Student: The target is a protein phosphatase from Actinomycetota: MARSDPNAWTPGELRLTWVAGERLAVSNLPPRRSLTWLAGQGVTHVVNCRAMVQTWVTRDLVAERAVFGRSRVAHAPMWDLGRPQSPRLWRSAVRFAVLALDDPDAAVLVHCQQGRRRSILVTYAVLRMRGHSAEAASRLIADSRAEAQLVPAYLTSVERWLARTVTS

The starting binder is: MSELTSEQMDEIIKELKSYVENIDSMSPEDKKKKTKSIEELMEKHRKASGADSDEVEMMAQQLKMFLENASSSKELKKFLN

A model of the two together, with the target as the first chain:
């Protein structure tokens, strides 16, 4: 069946990508109707990377919590301005995803609006926390998702957080 | 409770939508008054609910950033998308 290709077309305008070997997926903002389909594909946990005001207006975070359960959805609220991102905005969501992936039956979806920048910050941080070097994490993301952008300010924000976490 | 209620959030969203609908016809002075009013509404709700969590603080900061960085309906669409 067509499902054997993890990057194959999915319902609606959902552009879903699995990071090879990691039970970690990246997408654009899922249409409401795709949320139950995502659960059927094995997604168990969601990290929403859209800013608070964005989620207030479109109610996507509410819809995700209704489908997956409140304990299975984390929020890393970020504006997509290309500037450094304070770890306060995303660190708990990264830890949530890393902890979820300790369960071999769990799979985590990370998304923002386009699945190109903010969700890549979180995905990168998760891979780093799971033992990948900076180079390996970057390569996995770039090889898995052609539209991913490794925004230098975002990756630097993650590296600074990792350095402080080790020394403190 | 450490969170704003659904009703408190809806009130802020109503004011934001009103601002977006009218922003292109507002003077700089009227924009300043409206954004201050919205920030005061957020603070009123934070105090009334006793909400003091990192999440509520982050919501307030995100709202302030939105209001500071938008001056037209086109710019507001960038932040809402």
């Amino acid at each position: 069946m067509a499902r054997s290709d993890p990057n194959a077309w999915t319902p609606g305008e959902l552009r879903l990508t699995w990071v090879a070997g990691e039970r970690l997926a990246v997408s654009n903002l899922p249409p409401r109707r795709s949320l139950t389909w995502l659960a059927g594909q094995g997604v168990t946990h969601v990290v929403n990377c859209r800013a608070m005001v964005q989620t207030w207006v479109t109610r996507d975070l509410v819809a995700e919590r209704a489908v997956f359960g409140r304990s299975r959805v984390a929020h890393a609220p970020m504006w997509d301005l290309g500037r450094p991102q304070s770890p306060r905005l995303w660190r708990s969501a990264v830890r949530f995803a890393v902890l979820a992936l300790d369960d071999p039956d769990a799979a985590v979806l990370v998304h923002c609006q386009q699945g190109r920048r903010r969700s890549i910050l979180v995905t990168y941080a998760v891979l780093r926390m799971r033992g990948h070097s900076a180079e390996a994490a970057s390569r996995l993301i770039a090889d898995s998702r052609a539209e991913a952008q490794l925004v230098p300010a975002y990756l630097t924000s993650v590296e600074r957080w990792l350095a402080r976490t080790v020394t403190s | 409770m450490s969170e704003l209620t659904s009703e408190q959030m809806d009130e802020i969203i109503k004011e934001l939508k009103s601002y977006v609908e009218n922003i292109d016809s507002m003077s700089p002075e009227d924009k300043k008054k409206k954004t201050k009013s919205i920030e005061e509404l957020m603070e009123k709700h934070r105090k009334a609910s006793g909400a003091d969590s990192d999440e509520v603080e982050m919501m307030a900061q995100q709202l302030k950033m939105f209001l500071e960085n938008a001056s037209s309906s086109k710019e507001l669409k960038k932040f809402l998308n």

The complex structures, and every effect on binding judged from them, are computed rather than measured.

In the binder, Asn81 grazes the target's Arg50, Gln54, Gln113 and Arg118. How does N81H affect the thermodynamic favourability of binding?

Tutor: It is predicted to be essentially unaffected. His81 skims the same residues except Arg118, so this terminal position probably contributes little with either side chain. The starting design remains the reference.

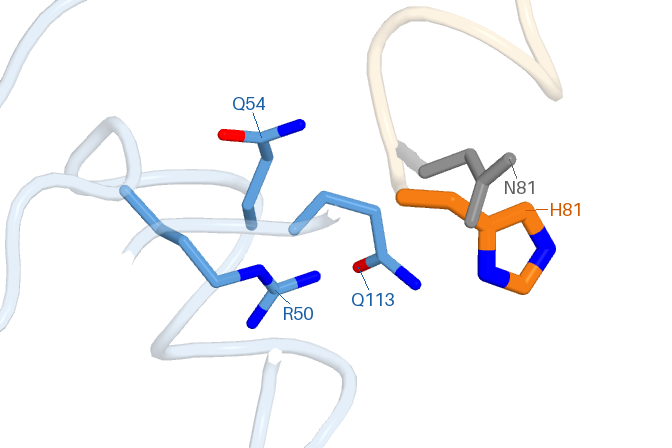
N81H is shown near the target's Arg50, Gln54 and Gln113, with the old side chain gray, the new one orange and target residues blue. Here and below, any dashes link polar atoms that lie close in one sampled model; the description keeps to bonds found in a majority of the models.

Student: Ile13, in the binder's first helix, rests on the target's Trp56. Does binding drop with I13G?

Tutor: No, predicted binding holds steady, and the reference stays. Gly13 hardly reaches Trp56, but the binder's Leu63 now meets that ring, perhaps compensating.

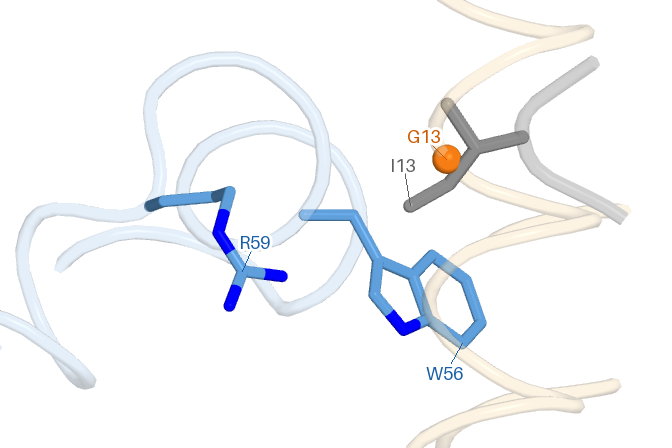
I13G is shown with the target's Trp56 and Arg59.

Student: In the third helix, Met58 contacts the target's Met52, Pro77 and Leu89, Met59 its Met52 and Trp56, and Met65 its Trp79. Gln62 hydrogen-bonds to Trp79 and the backbone of Met52 and Pro77. What happens with M58V, M59L, Q62F and M65W?

Tutor: Predicted binding deteriorates sharply, and no reliable binding arrangement emerges. Phenylalanine cannot supply glutamine's hydrogen bonds, a plausible cause, although any of these substitutions could contribute.

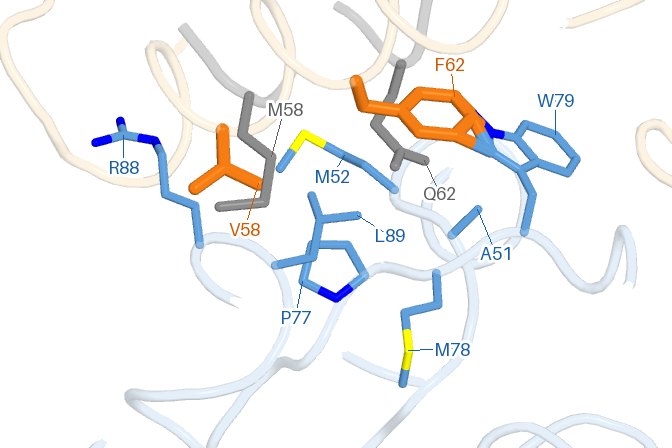
Q62F and M58V are shown with target residues including Met52, Pro77, Trp79 and Leu89.

Student: Leu16 lies against the target's Trp56, and Gln62 makes those hydrogen bonds. Does the variant with L16W and Q62L bind more tightly than the reference?

Tutor: No, binding is predicted to be far weaker, again without a dependable placement. Leucine is near glutamine's size but nonpolar, so it would leave the target's backbone groups without their partner. The bulky Trp16 may also interfere.

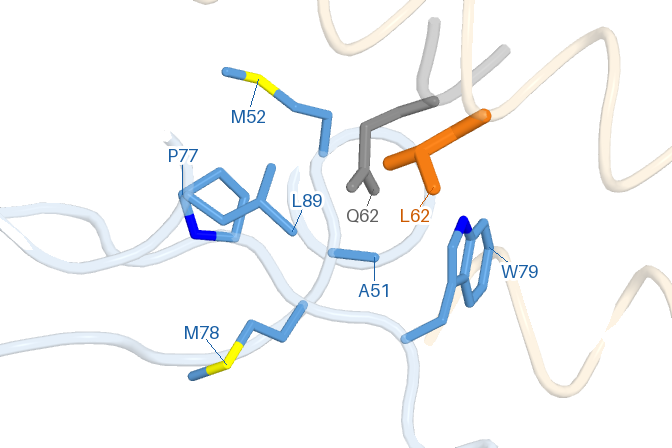
Q62L, laid onto the reference pose, is shown with target residues including Met52, Pro77 and Trp79.

Student: Met9 touches the target's Trp56, and Phe66 its Val53 and Trp79. True or false: a variant with M9F and F66V binds about as well as the reference?

Tutor: True, according to the prediction. Phe9 keeps Trp56, while Val66 keeps Trp79 but loses Val53. Both remain hydrophobic, which may be enough here. The reference is unchanged.

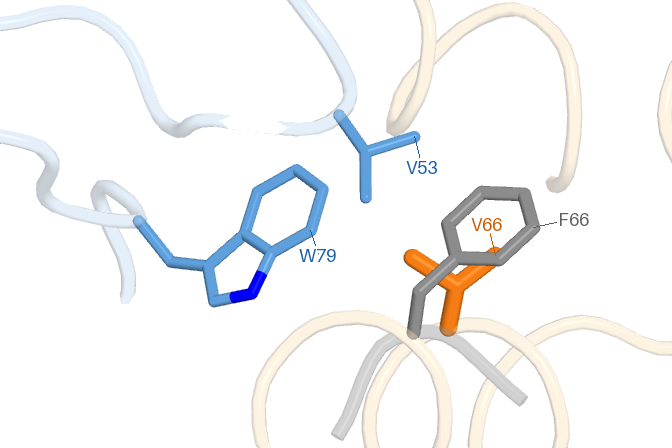
F66V is shown with the target's Val53 and Trp79.

Student: Met58 sits among the target's Met52, Pro77 and Leu89. Does M58I strengthen or weaken the complex?

Tutor: It is predicted to strengthen it, so this variant becomes the reference. Ile58 keeps Met52 and Leu89 but gives up Pro77. The binder's Gln62 gains the target's Ala51, and its Leu80 gains Val53. Isoleucine is less flexible than methionine and may fit this hydrophobic patch at a smaller entropic cost.

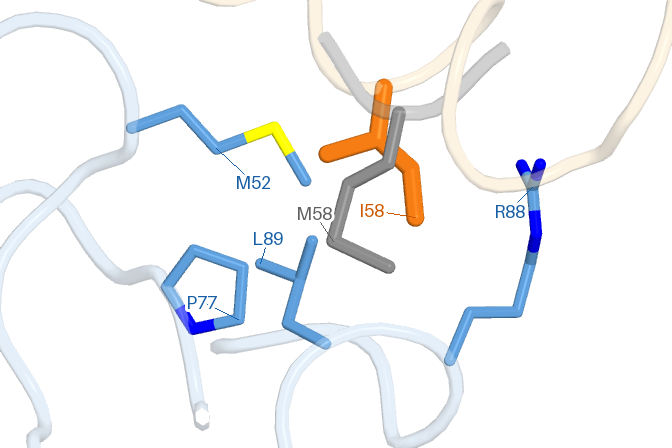
M58I is shown with the target's Met52, Pro77, Arg88 and Leu89.

Student: Ile12 now only brushes the target's Trp56, and Leu63 its Val53. How do I12V and L63Q affect the favourability of binding?

Tutor: It goes down in the prediction. Val12 leans on Trp56, but Gln63 finds no lasting partner. The binder shifts, and its Leu80 loses the target's Val53, Val57 and a hydrogen bond with Arg50. A polar residue may sit poorly beside this hydrophobic surface, though the substitutions cannot be separated.

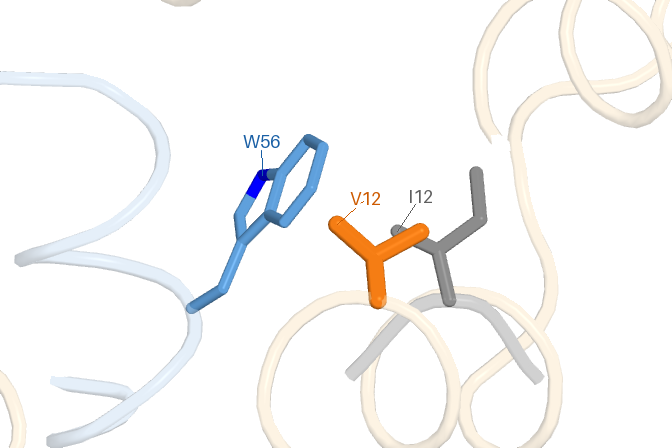
I12V is shown with the target's Trp56.

Student: Ile13 rests on the target's Trp56 and Glu55 on its Met52, while Leu16 and Lys17 skim its Val53 and Val57, respectively. Does binding drop with I13L, L16M, K17A and E55G?

Tutor: Yes, it is predicted to drop. Leu13 and Met16 behave like their predecessors, Ala17 loses touch, and Gly55 scarcely reaches Met52. Glycine removes packing and can loosen a helix, so E55G is a suspect, though an unproven one.

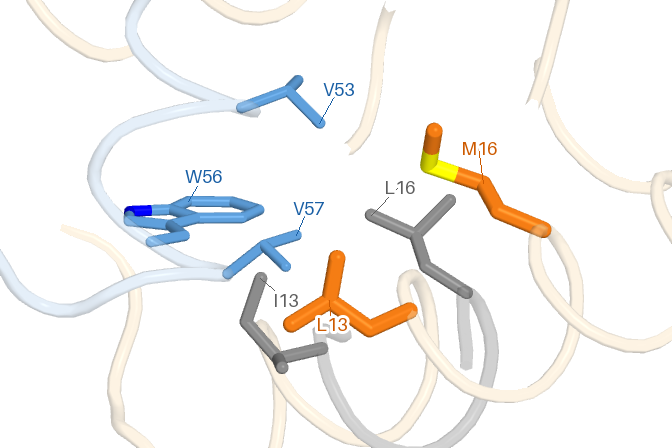
I13L and L16M are shown with the target's Val53, Trp56 and Val57.

Student: Gln62 touches the target's Ala51 and Trp79, and hydrogen-bonds with Trp79 and the backbone of Met52 and Pro77. What happens with Q62T alone?

Tutor: Binding probably deteriorates, going by the prediction. Thr62 still touches Trp79, but the hydrogen bonds disappear. The binder shifts, and its Ile58 and Met65 lose the target's Met52 and Trp79, respectively. Polarity alone seems insufficient: threonine is probably too short to reach the backbone groups that glutamine's amide bridges.

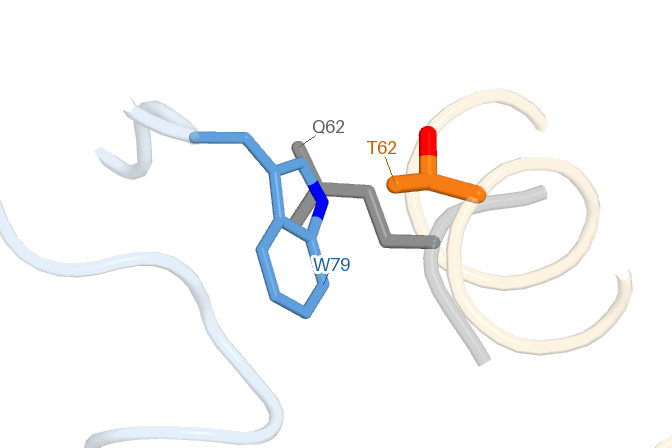
Q62T is shown with the target's Trp79, with the old binder laid onto the new pose.

Student: Ile12 and Leu63 graze the target's Trp56 and Val53, and Asp54 forms a salt bridge with its Arg88. Phe79 contacts its Trp79 and Leu81, with a backbone hydrogen bond to Gln54. Do I12K, D54E, L63K and F79E give tighter binding?

Tutor: No, predicted binding is much weaker, with no trustworthy pose. D54E preserves charge, but the others put charges beside hydrophobic target residues. The cost of stripping water from them could explain the loss.

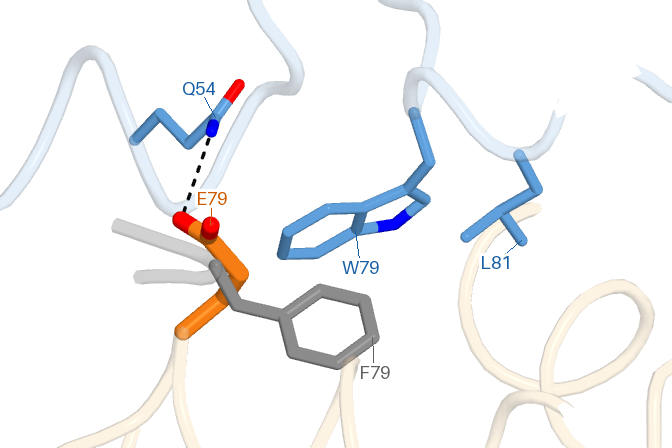
F79E is shown with the target's Gln54, Trp79 and Leu81.

Student: Ile12 brushes the target's Trp56, Glu57 pairs with its Arg88, and Gln62 bonds to its backbone. Leu80 contacts its Val53 and Val57 and hydrogen-bonds through the backbone with Arg50. True or false: I12A, E57K, Q62H and L80I leave binding about equal?

Tutor: False; the variant is predicted to bind far worse, and its placement is uncertain. Lys57 would face a like charge in Arg88, and histidine's ring may not reproduce glutamine's bonding geometry. Neither explanation is isolated here.

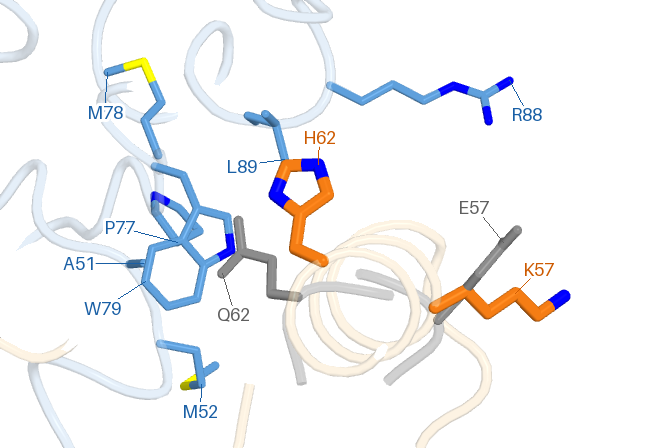
Q62H and E57K are shown with target residues including Met52, Pro77, Trp79 and Arg88.

Student: Leu16 lightly touches the target's Val53, while Lys34, in the second helix, has no regular target contact. Do L16V and K34Q strengthen or weaken the complex?

Tutor: They strengthen it greatly in the prediction, and both enter the reference. Val16 settles against Trp56, and the binder's Leu80 trades the target's Val53 for Gln54. Gln34 stays clear. The smaller valine may seat the helix better, or removing a positive charge may suit this arginine-rich target. The contacts alone don't explain so large a gain.

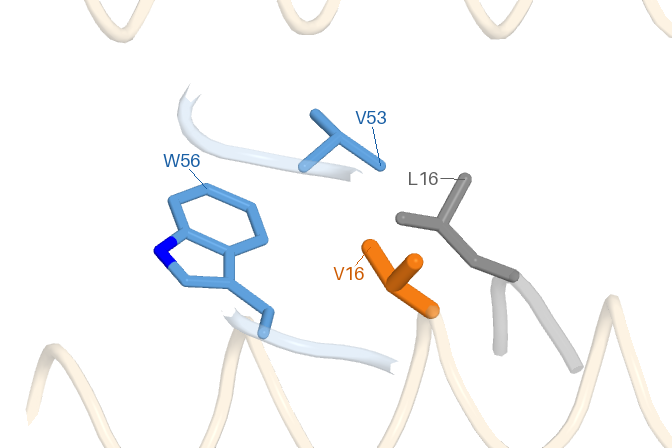
L16V is shown with the target's Val53 and Trp56.

Student: Met9 lies on the target's Trp56, and Glu15 makes no steady contact. How do M9S and E15A affect the favourability of binding?

Tutor: It is predicted to fall steeply. Neither new residue holds the target, and the binder's Val16 also loses Trp56. Reduced cover of that ring may matter in this setting, though E15A also removes a negative charge and could share responsibility.

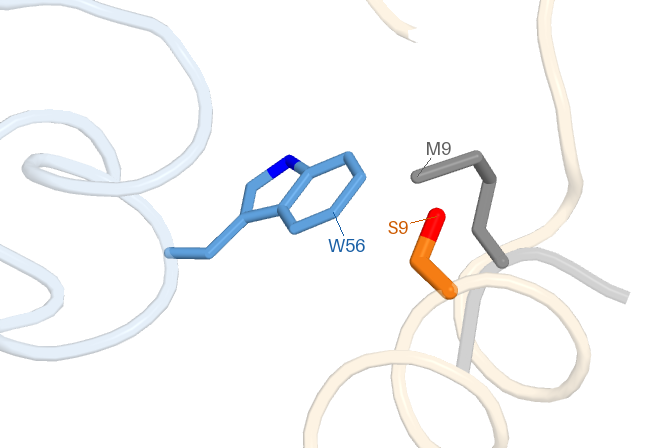
M9S is shown with the target's Trp56.

Student: Met9 and Ile13 contact the target's Trp56, Glu55 grazes its Met52, and Met59 touches both. Does binding drop with M9S, I13G, E55Y and M59G?

Tutor: No, predicted binding climbs, and the reference takes on all these substitutions. Tyr55 lies against Met52 and His75 and hydrogen-bonds to His75. The glycines make only faint contact, yet Ser9 now reaches Trp56. The binder's Glu3 gains salt bridges with the target's Arg65 and Arg70. Smaller side chains may let the binder nestle closer, which would explain why serine fares differently here, but no single substitution can be credited.

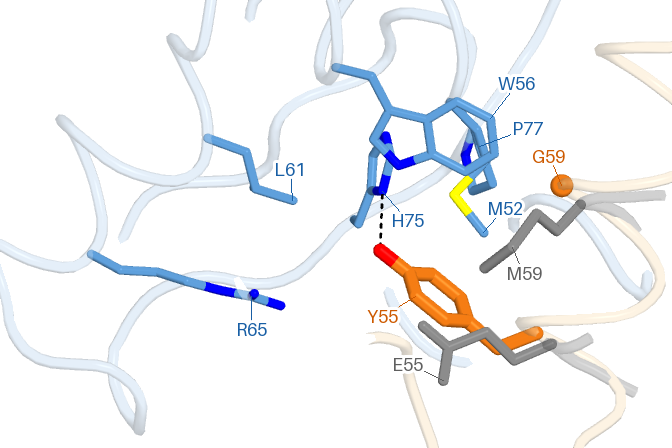
E55Y and M59G are shown with target residues including Met52, Trp56 and His75.

Student: Tyr55 bonds to the target's His75, and Gln61 to its Arg88. Met65 and Phe79 both contact its Trp79 and Leu81. What happens with Y55F, Q61L, M65I and F79Y?

Tutor: Predicted binding stays about level, so the reference stands. Phe55 moves to Pro77, Leu61 loses Arg88, Ile65 just skims Trp79, and Tyr79 keeps phenylalanine's contacts. The hydrogen bonds from positions 55 and 61 therefore appear dispensable, at least in this combination.

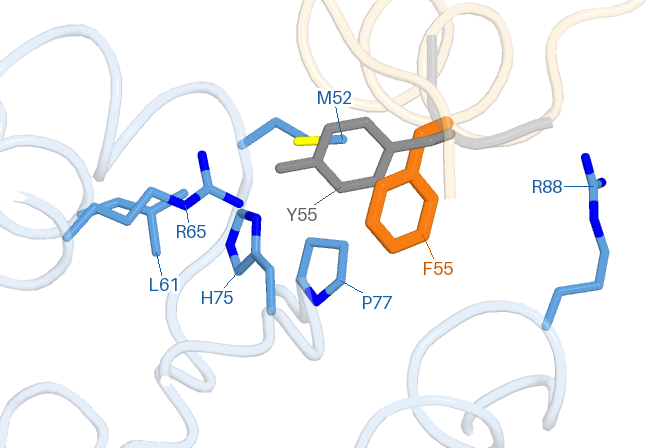
Y55F is shown with target residues including Met52, His75 and Pro77.

Student: Glu3 pairs with the target's Arg65 and Arg70, Gln61 bonds to its Arg88, and Ser72 has no steady partner. Phe79 contacts its Trp79, Leu81 and Gln54. Do E3T, Q61E, S72T and F79A give tighter binding?

Tutor: No, predicted binding is essentially unchanged, and none is kept. Thr3 loses the salt bridges, Glu61 makes one with Arg88, and Thr72 stays clear. Ala79 loses the ring's packing but retains the backbone bond to Gln54. Gains may offset losses, or these contacts may matter little.

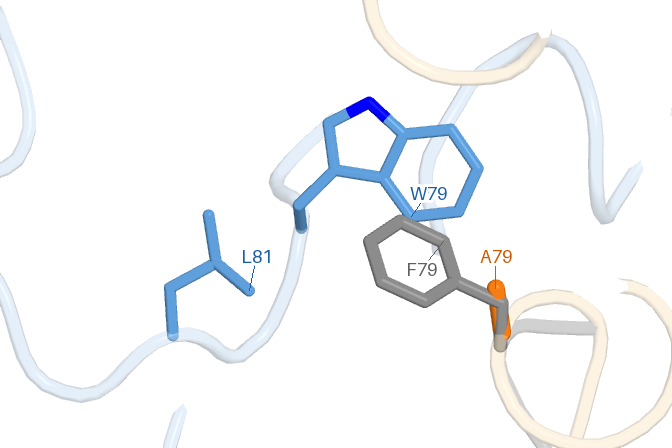
F79A is shown with the target's Trp79 and Leu81.

Student: Ser6, early in the first helix, grazes the target's Val62. True or false: the S6D variant and the reference bind about equally?

Tutor: True, they are predicted to be about equal, so the reference stays. Asp6 forms a salt bridge with the target's Arg70, while the binder's Asp10 loses its packing against Arg59. Salt bridges at an interface's edge often add little, since water competes for both charges.

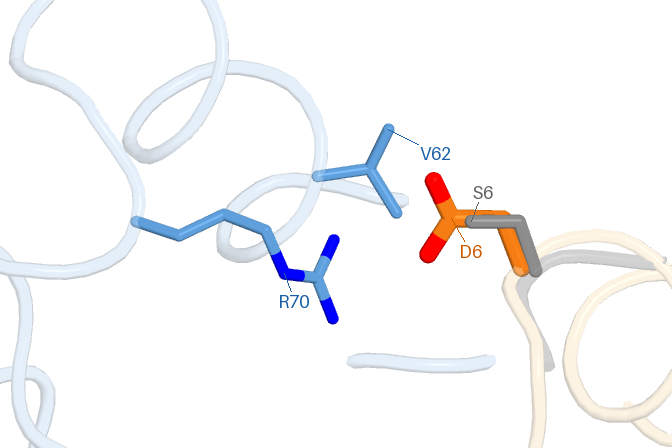
S6D is shown with the target's Val62 and Arg70.

Student: Gly59 only skims the target's Met52 and Trp56, while Phe66 rests on its Val53 and Trp79. Do G59M and F66Y strengthen or weaken the complex?

Tutor: They are predicted to weaken it greatly. Met59 fits against Met52 and Trp56, and Tyr66 keeps phenylalanine's partners, but the binder's Val16 loses the target's Val53 and its Asn81 loses Gln113. These contacts don't readily explain the size of the drop. Earlier references carried Met59, so it may crowd only this arrangement, or tyrosine's hydroxyl may be poorly accommodated.

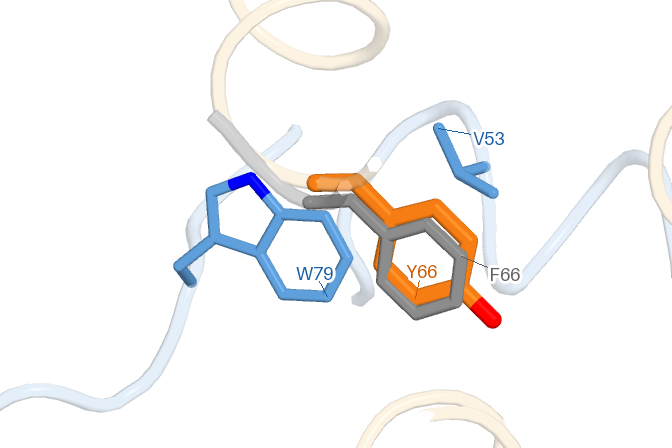
F66Y is shown with the target's Val53 and Trp79.

Student: Which design comes out best overall?

Tutor: The one carrying M9S, I13G, L16V, K34Q, E55Y, M58I and M59G. It has a confidently modelled interface and is predicted to bind far better than the start.

Its sequence is: MSELTSEQSDEIGKEVKSYVENIDSMSPEDKKKQTKSIEELMEKHRKASGADSDYVEIGAQQLKMFLENASSSKELKKFLN

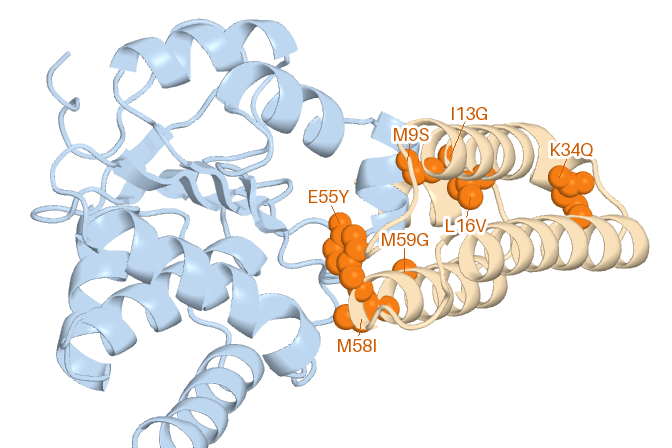
The final complex shows the target in pale blue and the binder in pale orange, with side chains that differ from the start as orange spheres.

Student: What does this target want from a binder?

Tutor: The predictions most clearly favor glutamine at binder position 62, reaching the backbone of the target's Met52 and Pro77. Every variant replacing it fares worse. Around it, they favor isoleucine at 58 near the target's Leu89, and hydrophobic residues at 63, 65, 66 and 80 over its Val53, Trp56, Val57 and Trp79.

The target's Trp56 stays covered, but bulk is not always needed. The best design combines small residues at 9, 13, 16 and 59 with an aromatic at 55, so these are best treated as a set. Acidic residues at 3, 10 and 54 complement the target's arginines, although an extra salt bridge need not help.

The predictions argue against polar or charged side chains at 63 and against positive charge facing the target's Arg88, though both lessons come from combined substitutions. They also disfavor pairing Met59 with Tyr66 in the best design.